# Shaping a minibinder for a dehydratase medium subunit

A phenylalanine in a loop near the end of the chain marks this site on the target, the dehydratase medium subunit from Desulfofundulus (possibly one domain of it). All structures and binding outcomes here are computed predictions, not laboratory measurements.

Target sequence: MSPVYARWTGERPAVVLMCPGRNVSEVLRREILLGLEEEGVPVVVQEGNGDAEELGHQAARLSPLEVGIGLDGQGKAVIHHRKLRRHQPVFTAHLNLRPEAARIVGTNAARLVKVLPFKSV

Starting binder, 90 residues: MSREEKAIKAMFQYFEAVIKIYIPTFFEDDKDPEELEKAFEKVAKKVMEKVRKELEKSGIDGKEVEEKFEKMMKKYKKMLKEYMEEKAKQ

Structure prediction before any mutation:
């Protein structure tokens, strides 16, 4: 049986945002998504397990753009890349102390894809 | 932290991310070590030029970052040597 590629041919490659299935802030997730949207980079949300670094690393390995974001239940967000080792994320932010920084996490993940300079948090 | 200090920090986070992503790629072609080091330096300088241009747009003189740039180049040359040593064991 052939793989079902028809639904993939109409979709753009995307950054993956990975969160736990429970106890993740919807406000933070929404702000991260808005940051990516403002930069014009597609994103797909996936459910995963682990802390932000593990989530981000898994997300980067799933992403056709090789960039992933992990957001855990503690409000920690990580931007990761497929080519980096699990414990060497690109960018880490502790959003429970600064929820306004969630938008910038999305923005910088998109800018990593576009190889553009990051915005300050 | 000042706006200038935050902008400098963000620029060096970007620089470091780009360099870390490129290092594993250099080993895909089995180039000799001297050619790998030259390619690494060329990429790093090109990215640093982009960083300097962005900082200048914000009114930050590129000389303010020169010492940090030199420190990061030394760090990444060391990482490149470690990658070459690790690959040679294979």
């Amino acid at each position: 049986m052939s793989p079902v590629y028809a639904r993939w041919t109409g979709e753009r490659p995307a950054v993956v945002l990975m969160c736990p299935g429970r106890n993740v802030s919807e406000v933070l997730r929404r702000e991260i998504l808005l940051g990516l949207e403002e930069e014009g980079v597609p994103v797909v949300v996936q459910e995963g397990n682990g802390d932000a670094e593990e989530l981000g690393h898994q997300a980067a390995r799933l992403s056709p753009l090789e960039v992933g974001i992990g957001l855990d239940g503690q409000g920690k967000a990580v931007i990761h890349h497929r080519k980096l080792r699990r414990h060497q994320p690109v960018f880490t932010a502790h959003l429970n102390l600064r929820p306004e920084a969630a938008r910038i996490v999305g923005t910088n993940a998109a800018r990593l894809v576009k190889v553009l300079p990051f915005k300050s948090v | 932290m000042s706006r200038e200090e935050k902008a400098i920090k963000a620029m060096f986070q970007y620089f470091e991310a780009v360099i870390k992503i490129y290092i594993p790629t250099f080993f895909e072609d089995d180039k000799d070590p001297e050619e790998l080091e030259k390619a690494f330096e060329k990429v790093a300088k090109k990215v640093m030029e982009k960083v300097r241009k962005e900082l200048e747009k914000s009114g930050i003189d590129g000389k303010e970052v020169e010492e940090k740039f030199e420190k990061m180049m030394k760090k990444y040359k060391k990482m490149l040597k470690e990658y070459m040593e690790e690959k040679a064991k294979q």

The binder's first helix lies against the target's Phe118, the preceding Val115, Leu116 and Pro117, and a patch including Leu84 and Val90. Each trial makes one or more swaps in the template, the best binder so far.

## Trial 1: Ala7 to Phe

Claim: Ala7 to Phe is predicted to bind better than the template. Agree or disagree?

Result: Agree, and the swap carries forward. In helix 1, alanine grazes the target's Ser120, while phenylalanine has no steady partner. Binder Glu28 also loses its salt bridge to target Lys83, so the contacts do not explain the gain.

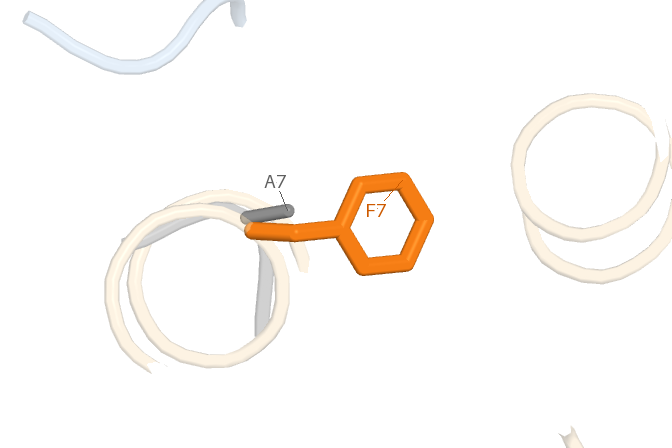
Ala7 to Phe, with the old side chain gray and the new orange; target residues, blue in other close-ups, are too distant to draw. These views use one predicted model apiece and draw its polar contacts as dashes; the text counts only contacts that most of the models share.

## Trial 2: Tyr14 to Trp

Is Tyr14 to Trp predicted to strengthen or weaken binding?

Result: Neither; predicted binding is about the same, and the template stays. From helix 1, both rings cover target residues Val115 through Phe118. The hydrogen bond to the target backbone moves from Val115 to Leu116, and binder Ala17 loses touch with target Phe118, suggesting a roughly even trade.

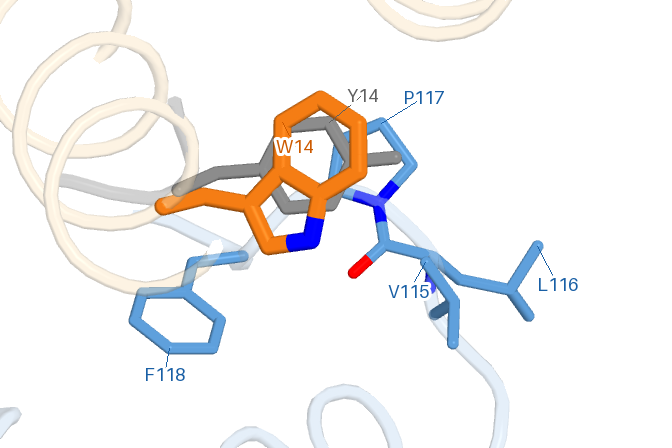
Tyr14 to Trp beside target Val115, Leu116, Pro117 and Phe118.

## Trial 3: Ala17 to Gly, Lys50 to Arg, Glu54 to Gln

Ala17 to Gly, Lys50 to Arg and Glu54 to Gln: keep or toss?

Result: Toss; predicted binding is far worse. In the template, Ala17 touches target Val90 and Phe118. From helix 3, Lys50 and Glu54 rest on target Pro117, and Lys50 hydrogen-bonds to the backbone of target Val115. The variant cannot be placed reliably. Glycine may loosen helix 1, but no single swap can be blamed.

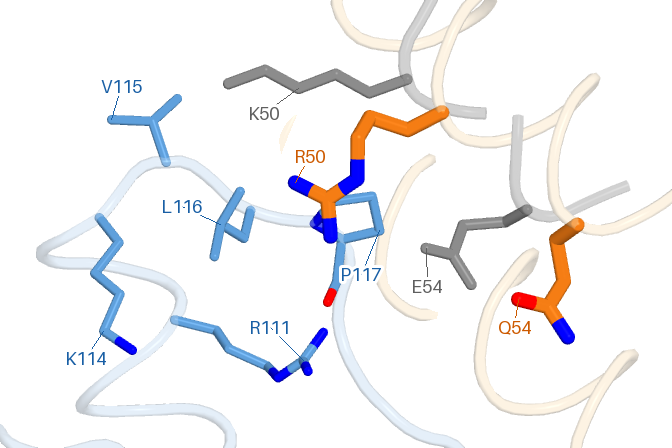
Lys50 to Arg and Glu54 to Gln, overlaid on the template's pose, near target Arg111, Val115 and Pro117.

## Trial 4: Lys6 to Asn, Ala17 to Ile, Lys20 to Arg

Would Lys6 to Asn, Ala17 to Ile and Lys20 to Arg be a gain or a loss?

Result: A large predicted loss. These helix 1 positions originally meet target Ser120 and Val121, Val90 and Phe118, and Leu84, respectively. The variant's position is uncertain. Isoleucine might crowd alanine's space, though its effect is not isolated.

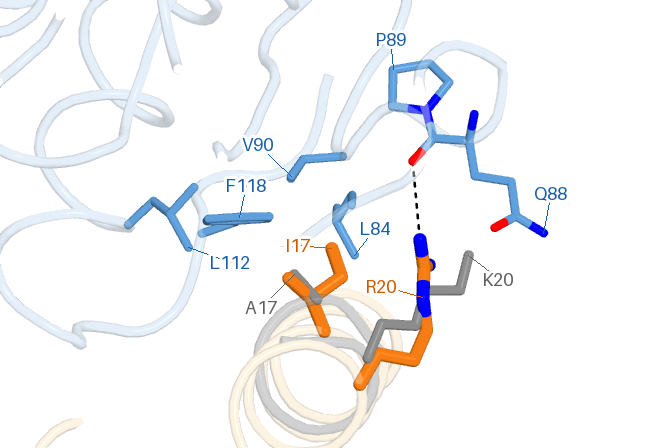
Ala17 to Ile and Lys20 to Arg near target Leu84, Val90 and Phe118.

## Trial 5: Met11 to Asn

What does Met11 to Asn do to binding?

Result: It greatly impairs modelled binding. Methionine in helix 1 presses against target Pro117, whereas asparagine only brushes that proline and Phe118. Binder Ala17 also loses its Phe118 contact. A short polar side chain probably cannot replace methionine's nonpolar reach.

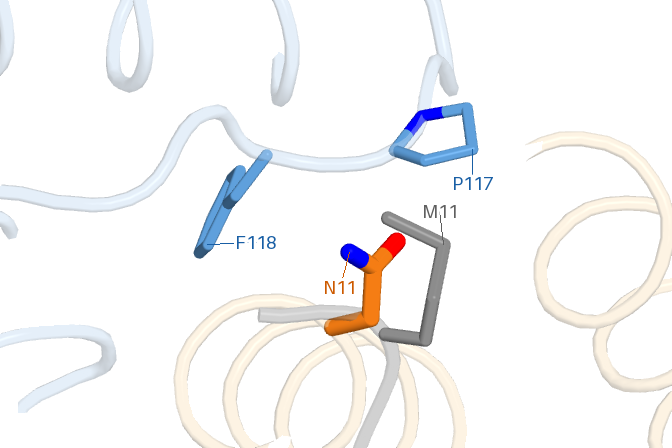
Met11 to Asn beside target Pro117 and Phe118.

## Trial 6: Val18 to Asn

Claim: Val18 to Asn makes a better binder than the template. Agree or disagree?

Result: Disagree; it is predicted to bind far worse. Valine in helix 1 only skims target Val115, yet the variant has no dependable placement. Valine may support the binder's own fold in a way polar asparagine cannot.

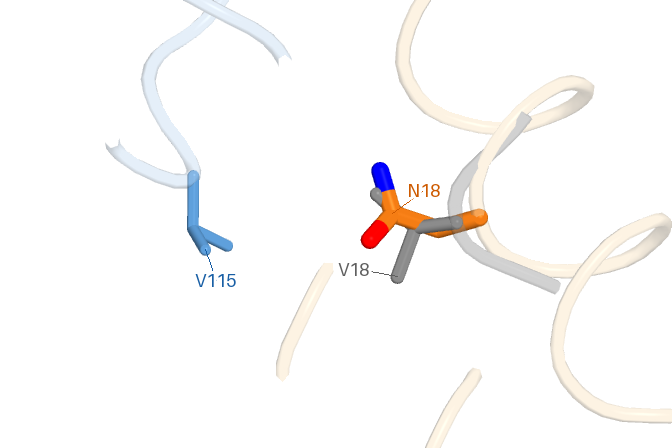
Val18 to Asn beside target Val115.

## Trial 7: Lys6 to Glu

Is Lys6 to Glu predicted to strengthen or weaken binding?

Result: Predicted to weaken it greatly. Lysine lightly touches target Ser120 and Val121, and the variant yields no trustworthy complex. An acid might seem suited to the target's nearby Arg98, so the contacts leave this loss unexplained.

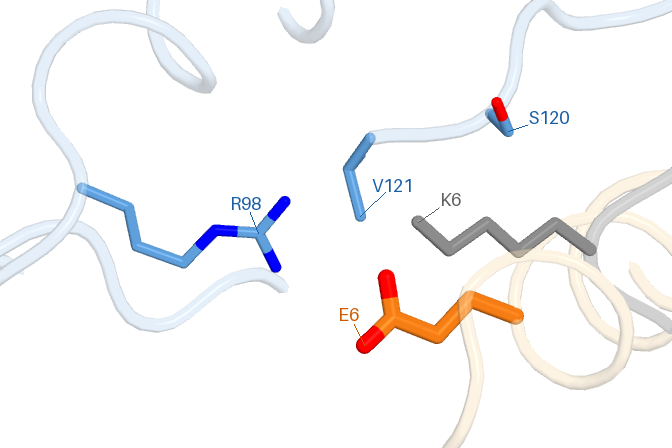
Lys6 to Glu with target Arg98, Ser120 and Val121.

## Trial 8: Ile21 to Gln

Ile21 to Gln: keep or toss?

Result: Toss; computed binding worsens sharply. Isoleucine in helix 1 nestles against target His81, Leu84 and Leu112, while the glutamine variant cannot be docked with confidence. This largely nonpolar patch probably offers an amide little in return for shedding water.

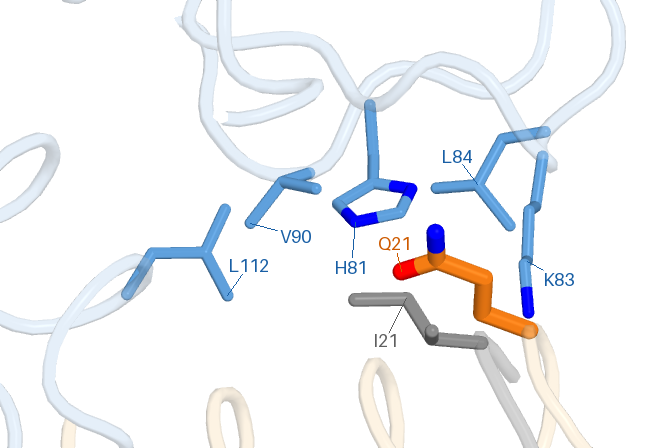
Ile21 to Gln, overlaid on the template's pose, near target His81, Leu84 and Leu112.

## Trial 9: Lys20 to Arg

Would Lys20 to Arg alone be a gain or a loss?

Result: A predicted gain, and it joins the template. Lysine hardly reaches target Leu84. Arginine lies against it and hydrogen-bonds to the backbone of target Gln88 and Pro89. Its broad tip, rich in hydrogen-bond donors, probably suits those carbonyls. Trial 4's loss therefore likely involves the other swaps.

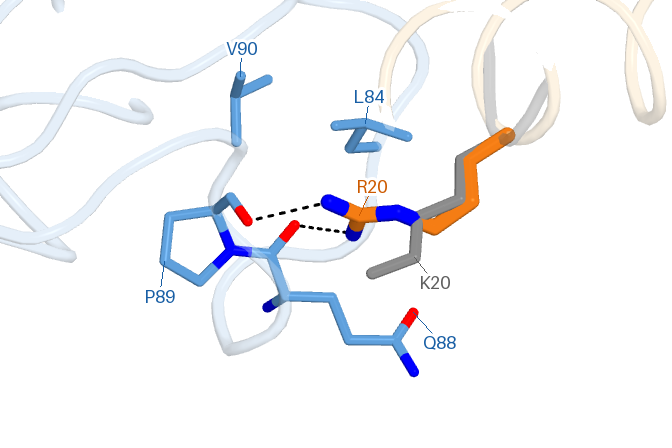
Lys20 to Arg with target Leu84, Gln88, Pro89 and Val90.

## Trial 10: Pro24 to Val

What does Pro24 to Val do to binding?

Result: It impairs predicted binding. Proline in helix 2 has no steady target partner. Valine touches target Lys83, which also gains a salt bridge with binder Glu28, but binder Ala17 parts from target Phe118. Proline may set a local shape that matters more than the added contacts.

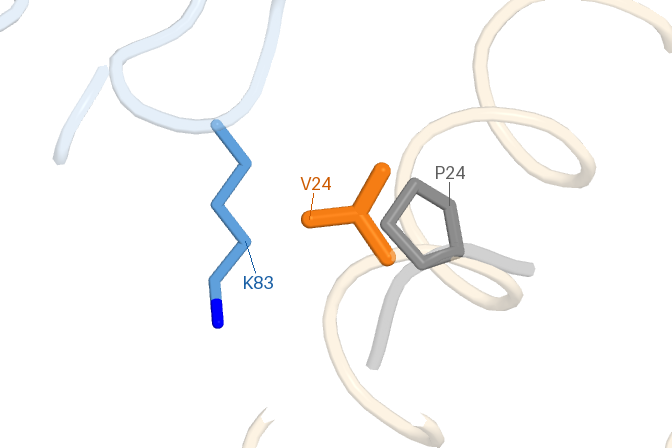
Pro24 to Val beside target Lys83.

## Trial 11: Met11 to Val

Claim: Met11 to Val binds better than the template. Agree or disagree?

Result: Disagree; modelled binding is far worse. Valine scarcely reaches target Pro117, where methionine rests. Binder Glu54 also leaves that proline, and binder Thr25 loses its hydrogen bond to target Lys83. Nonpolar character without length seems insufficient here.

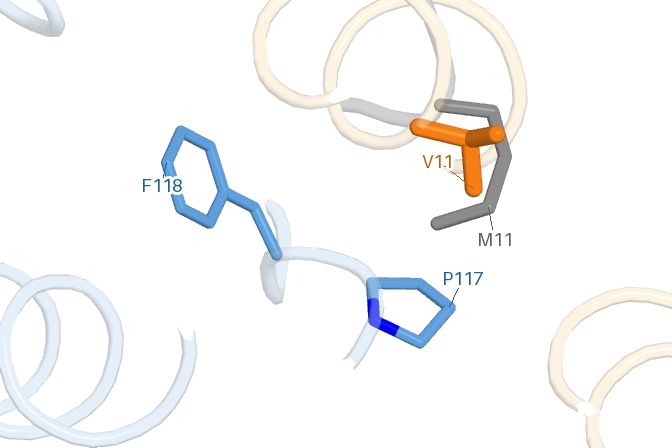
Met11 to Val beside target Pro117 and Phe118.

## Trial 12: Met11 to Asn

With binder Arg20 in place, is Met11 to Asn predicted to strengthen or weaken binding?

Result: Predicted to weaken it greatly, again. Contact with target Pro117 dwindles, while binder Gln13 and Thr25 lose target Phe118 and Lys83, respectively. The arginine apparently cannot compensate for losing methionine.

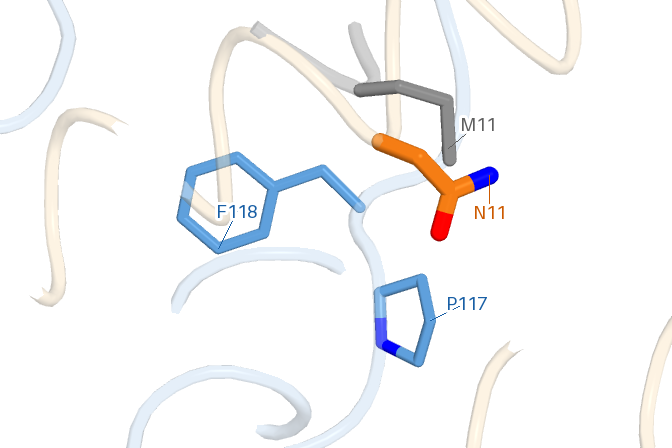
Met11 to Asn near target Pro117 and Phe118.

## Trial 13: Arg52 to Lys

Arg52 to Lys: keep or toss?

Result: Toss; expected binding falls steeply. Neither side chain at this helix 3 position steadily touches the target, and binder Glu28 even gains a salt bridge to target Lys83. The contacts do not account for the drop.

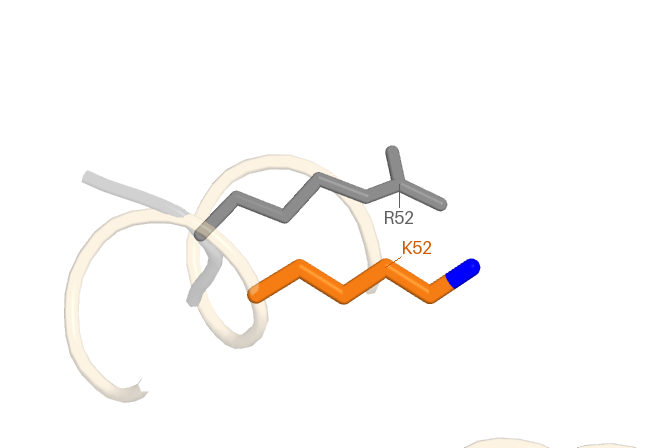
Arg52 to Lys, with no target residue close enough to draw.

## Trial 14: Tyr14 to Ala

Would Tyr14 to Ala be a gain or a loss?

Result: A large predicted loss. Tyrosine spans target Val115 through Phe118 and hydrogen-bonds to the backbone there; with alanine, no reliable arrangement emerges. Since tryptophan is tolerated, the loop probably needs a large ring against it.

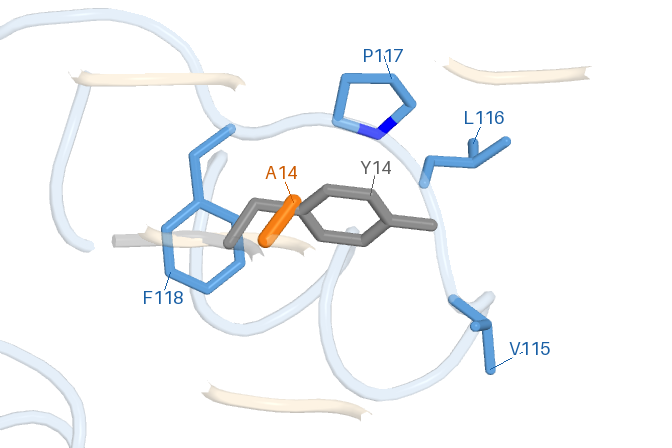
Tyr14 to Ala with target Val115, Leu116, Pro117 and Phe118.

## Trial 15: Lys6 to Ala, Tyr14 to Trp, Thr25 to Asp

What do Lys6 to Ala, Tyr14 to Trp and Thr25 to Asp do together?

Result: They enhance predicted binding, and all three join the template. Ala6 grazes target Ser120 and removes a positive charge near target Arg98. Trp14 covers the same loop as tyrosine, bonding to the target backbone at Leu116 instead of Val115. Asp25, in helix 2, gives up threonine's hydrogen bond to target Lys83.

Elsewhere, binder Glu54 gains a salt bridge to target Arg111, and binder Ala17 loses target Phe118. Reduced repulsion may help, and tryptophan alone was about neutral earlier, but the credit cannot be divided.

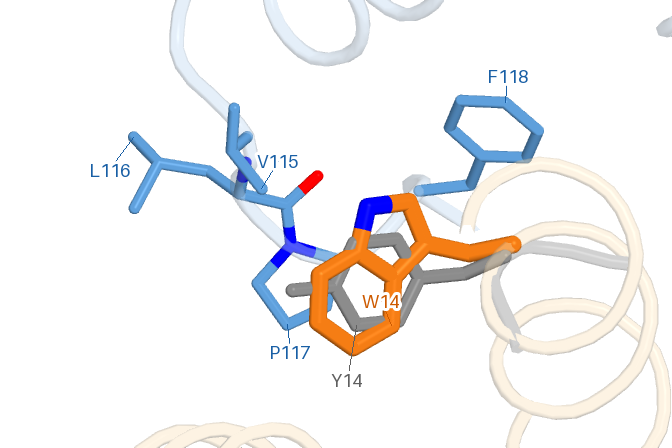
Tyr14 to Trp against target Val115, Leu116, Pro117 and Phe118.

## Trial 16: Glu34 to Gln

Claim: Glu34 to Gln binds better than the template. Agree or disagree?

Result: Disagree; predicted binding is about equal, so the template stays. Neither residue, in helix 3, holds a target contact, which may be why removing the charge matters little.

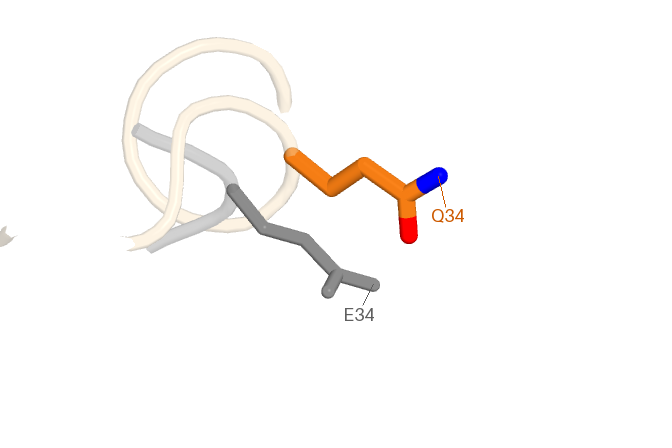
Glu34 to Gln, with no target residue near enough to show.

## Trial 17: Val18 to Asn

With binder Trp14 in place, is Val18 to Asn predicted to strengthen or weaken binding?

Result: Predicted to weaken it greatly. Both residues just brush target Val115, so the contacts offer no explanation. As in trial 6, the cost may lie within the binder's fold.

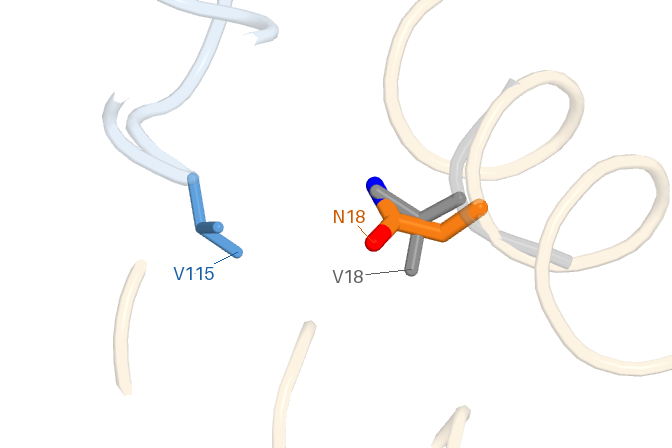
Val18 to Asn near target Val115.

## Trial 18: Val43 to Phe

Val43 to Phe: keep or toss?

Result: Toss; computed binding worsens. Neither residue steadily meets the target, but binder Glu54, also in helix 3, loses its salt bridge to target Arg111. The bulkier ring may shift that helix.

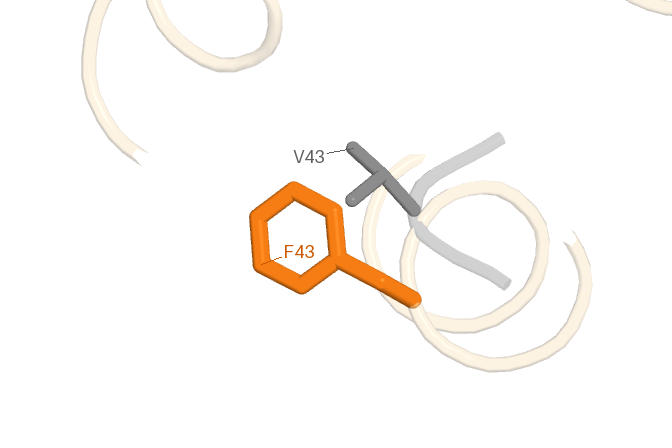
Val43 to Phe, with no target residue within drawing range.

## What this target wants from a binder

The best design comes from trial 15 and is predicted to bind far better than the start. It carries Lys6 to Ala, Ala7 to Phe, Tyr14 to Trp, Lys20 to Arg and Thr25 to Asp, and its interface is modelled with confidence.

Final binder: MSREEAFIKAMFQWFEAVIRIYIPDFFEDDKDPEELEKAFEKVAKKVMEKVRKELEKSGIDGKEVEEKFEKMMKKYKKMLKEYMEEKAKQ

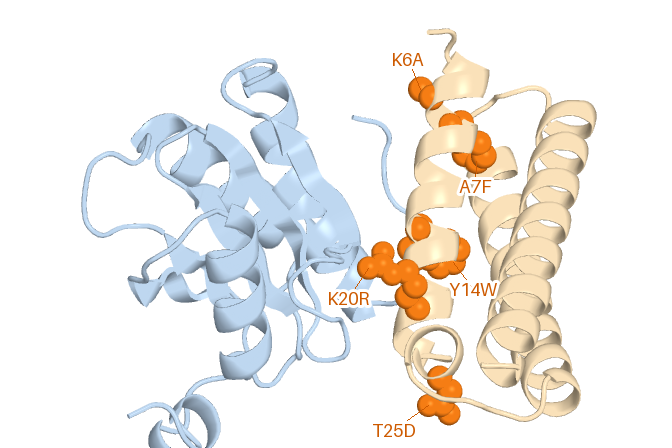
The final complex, target pale blue and binder pale orange, with side chains that differ from the start as orange spheres.

The predictions favor a largely nonpolar face on helix 1: tyrosine or tryptophan at 14 against target Val115 through Phe118, long methionine at 11 on target Pro117, and isoleucine at 21 against target His81, Leu84 and Leu112. At 20 they prefer arginine, which reaches the target backbone at Gln88 and Pro89.

The binder's Ala10, Gln13 and Ala17 complete that face, its Lys50 bonds to the backbone of target Val115, and its Glu28 and Glu54 pair with target Arg85 and Arg111. None of these is tested alone.

The predictions argue against shrinking binder positions 11 or 14, putting polar amides at 18 or 21, or placing glutamate at 6. They also favor retaining the binder's Pro24, Val43 and Arg52, so a residue without a steady target contact is not necessarily free to change.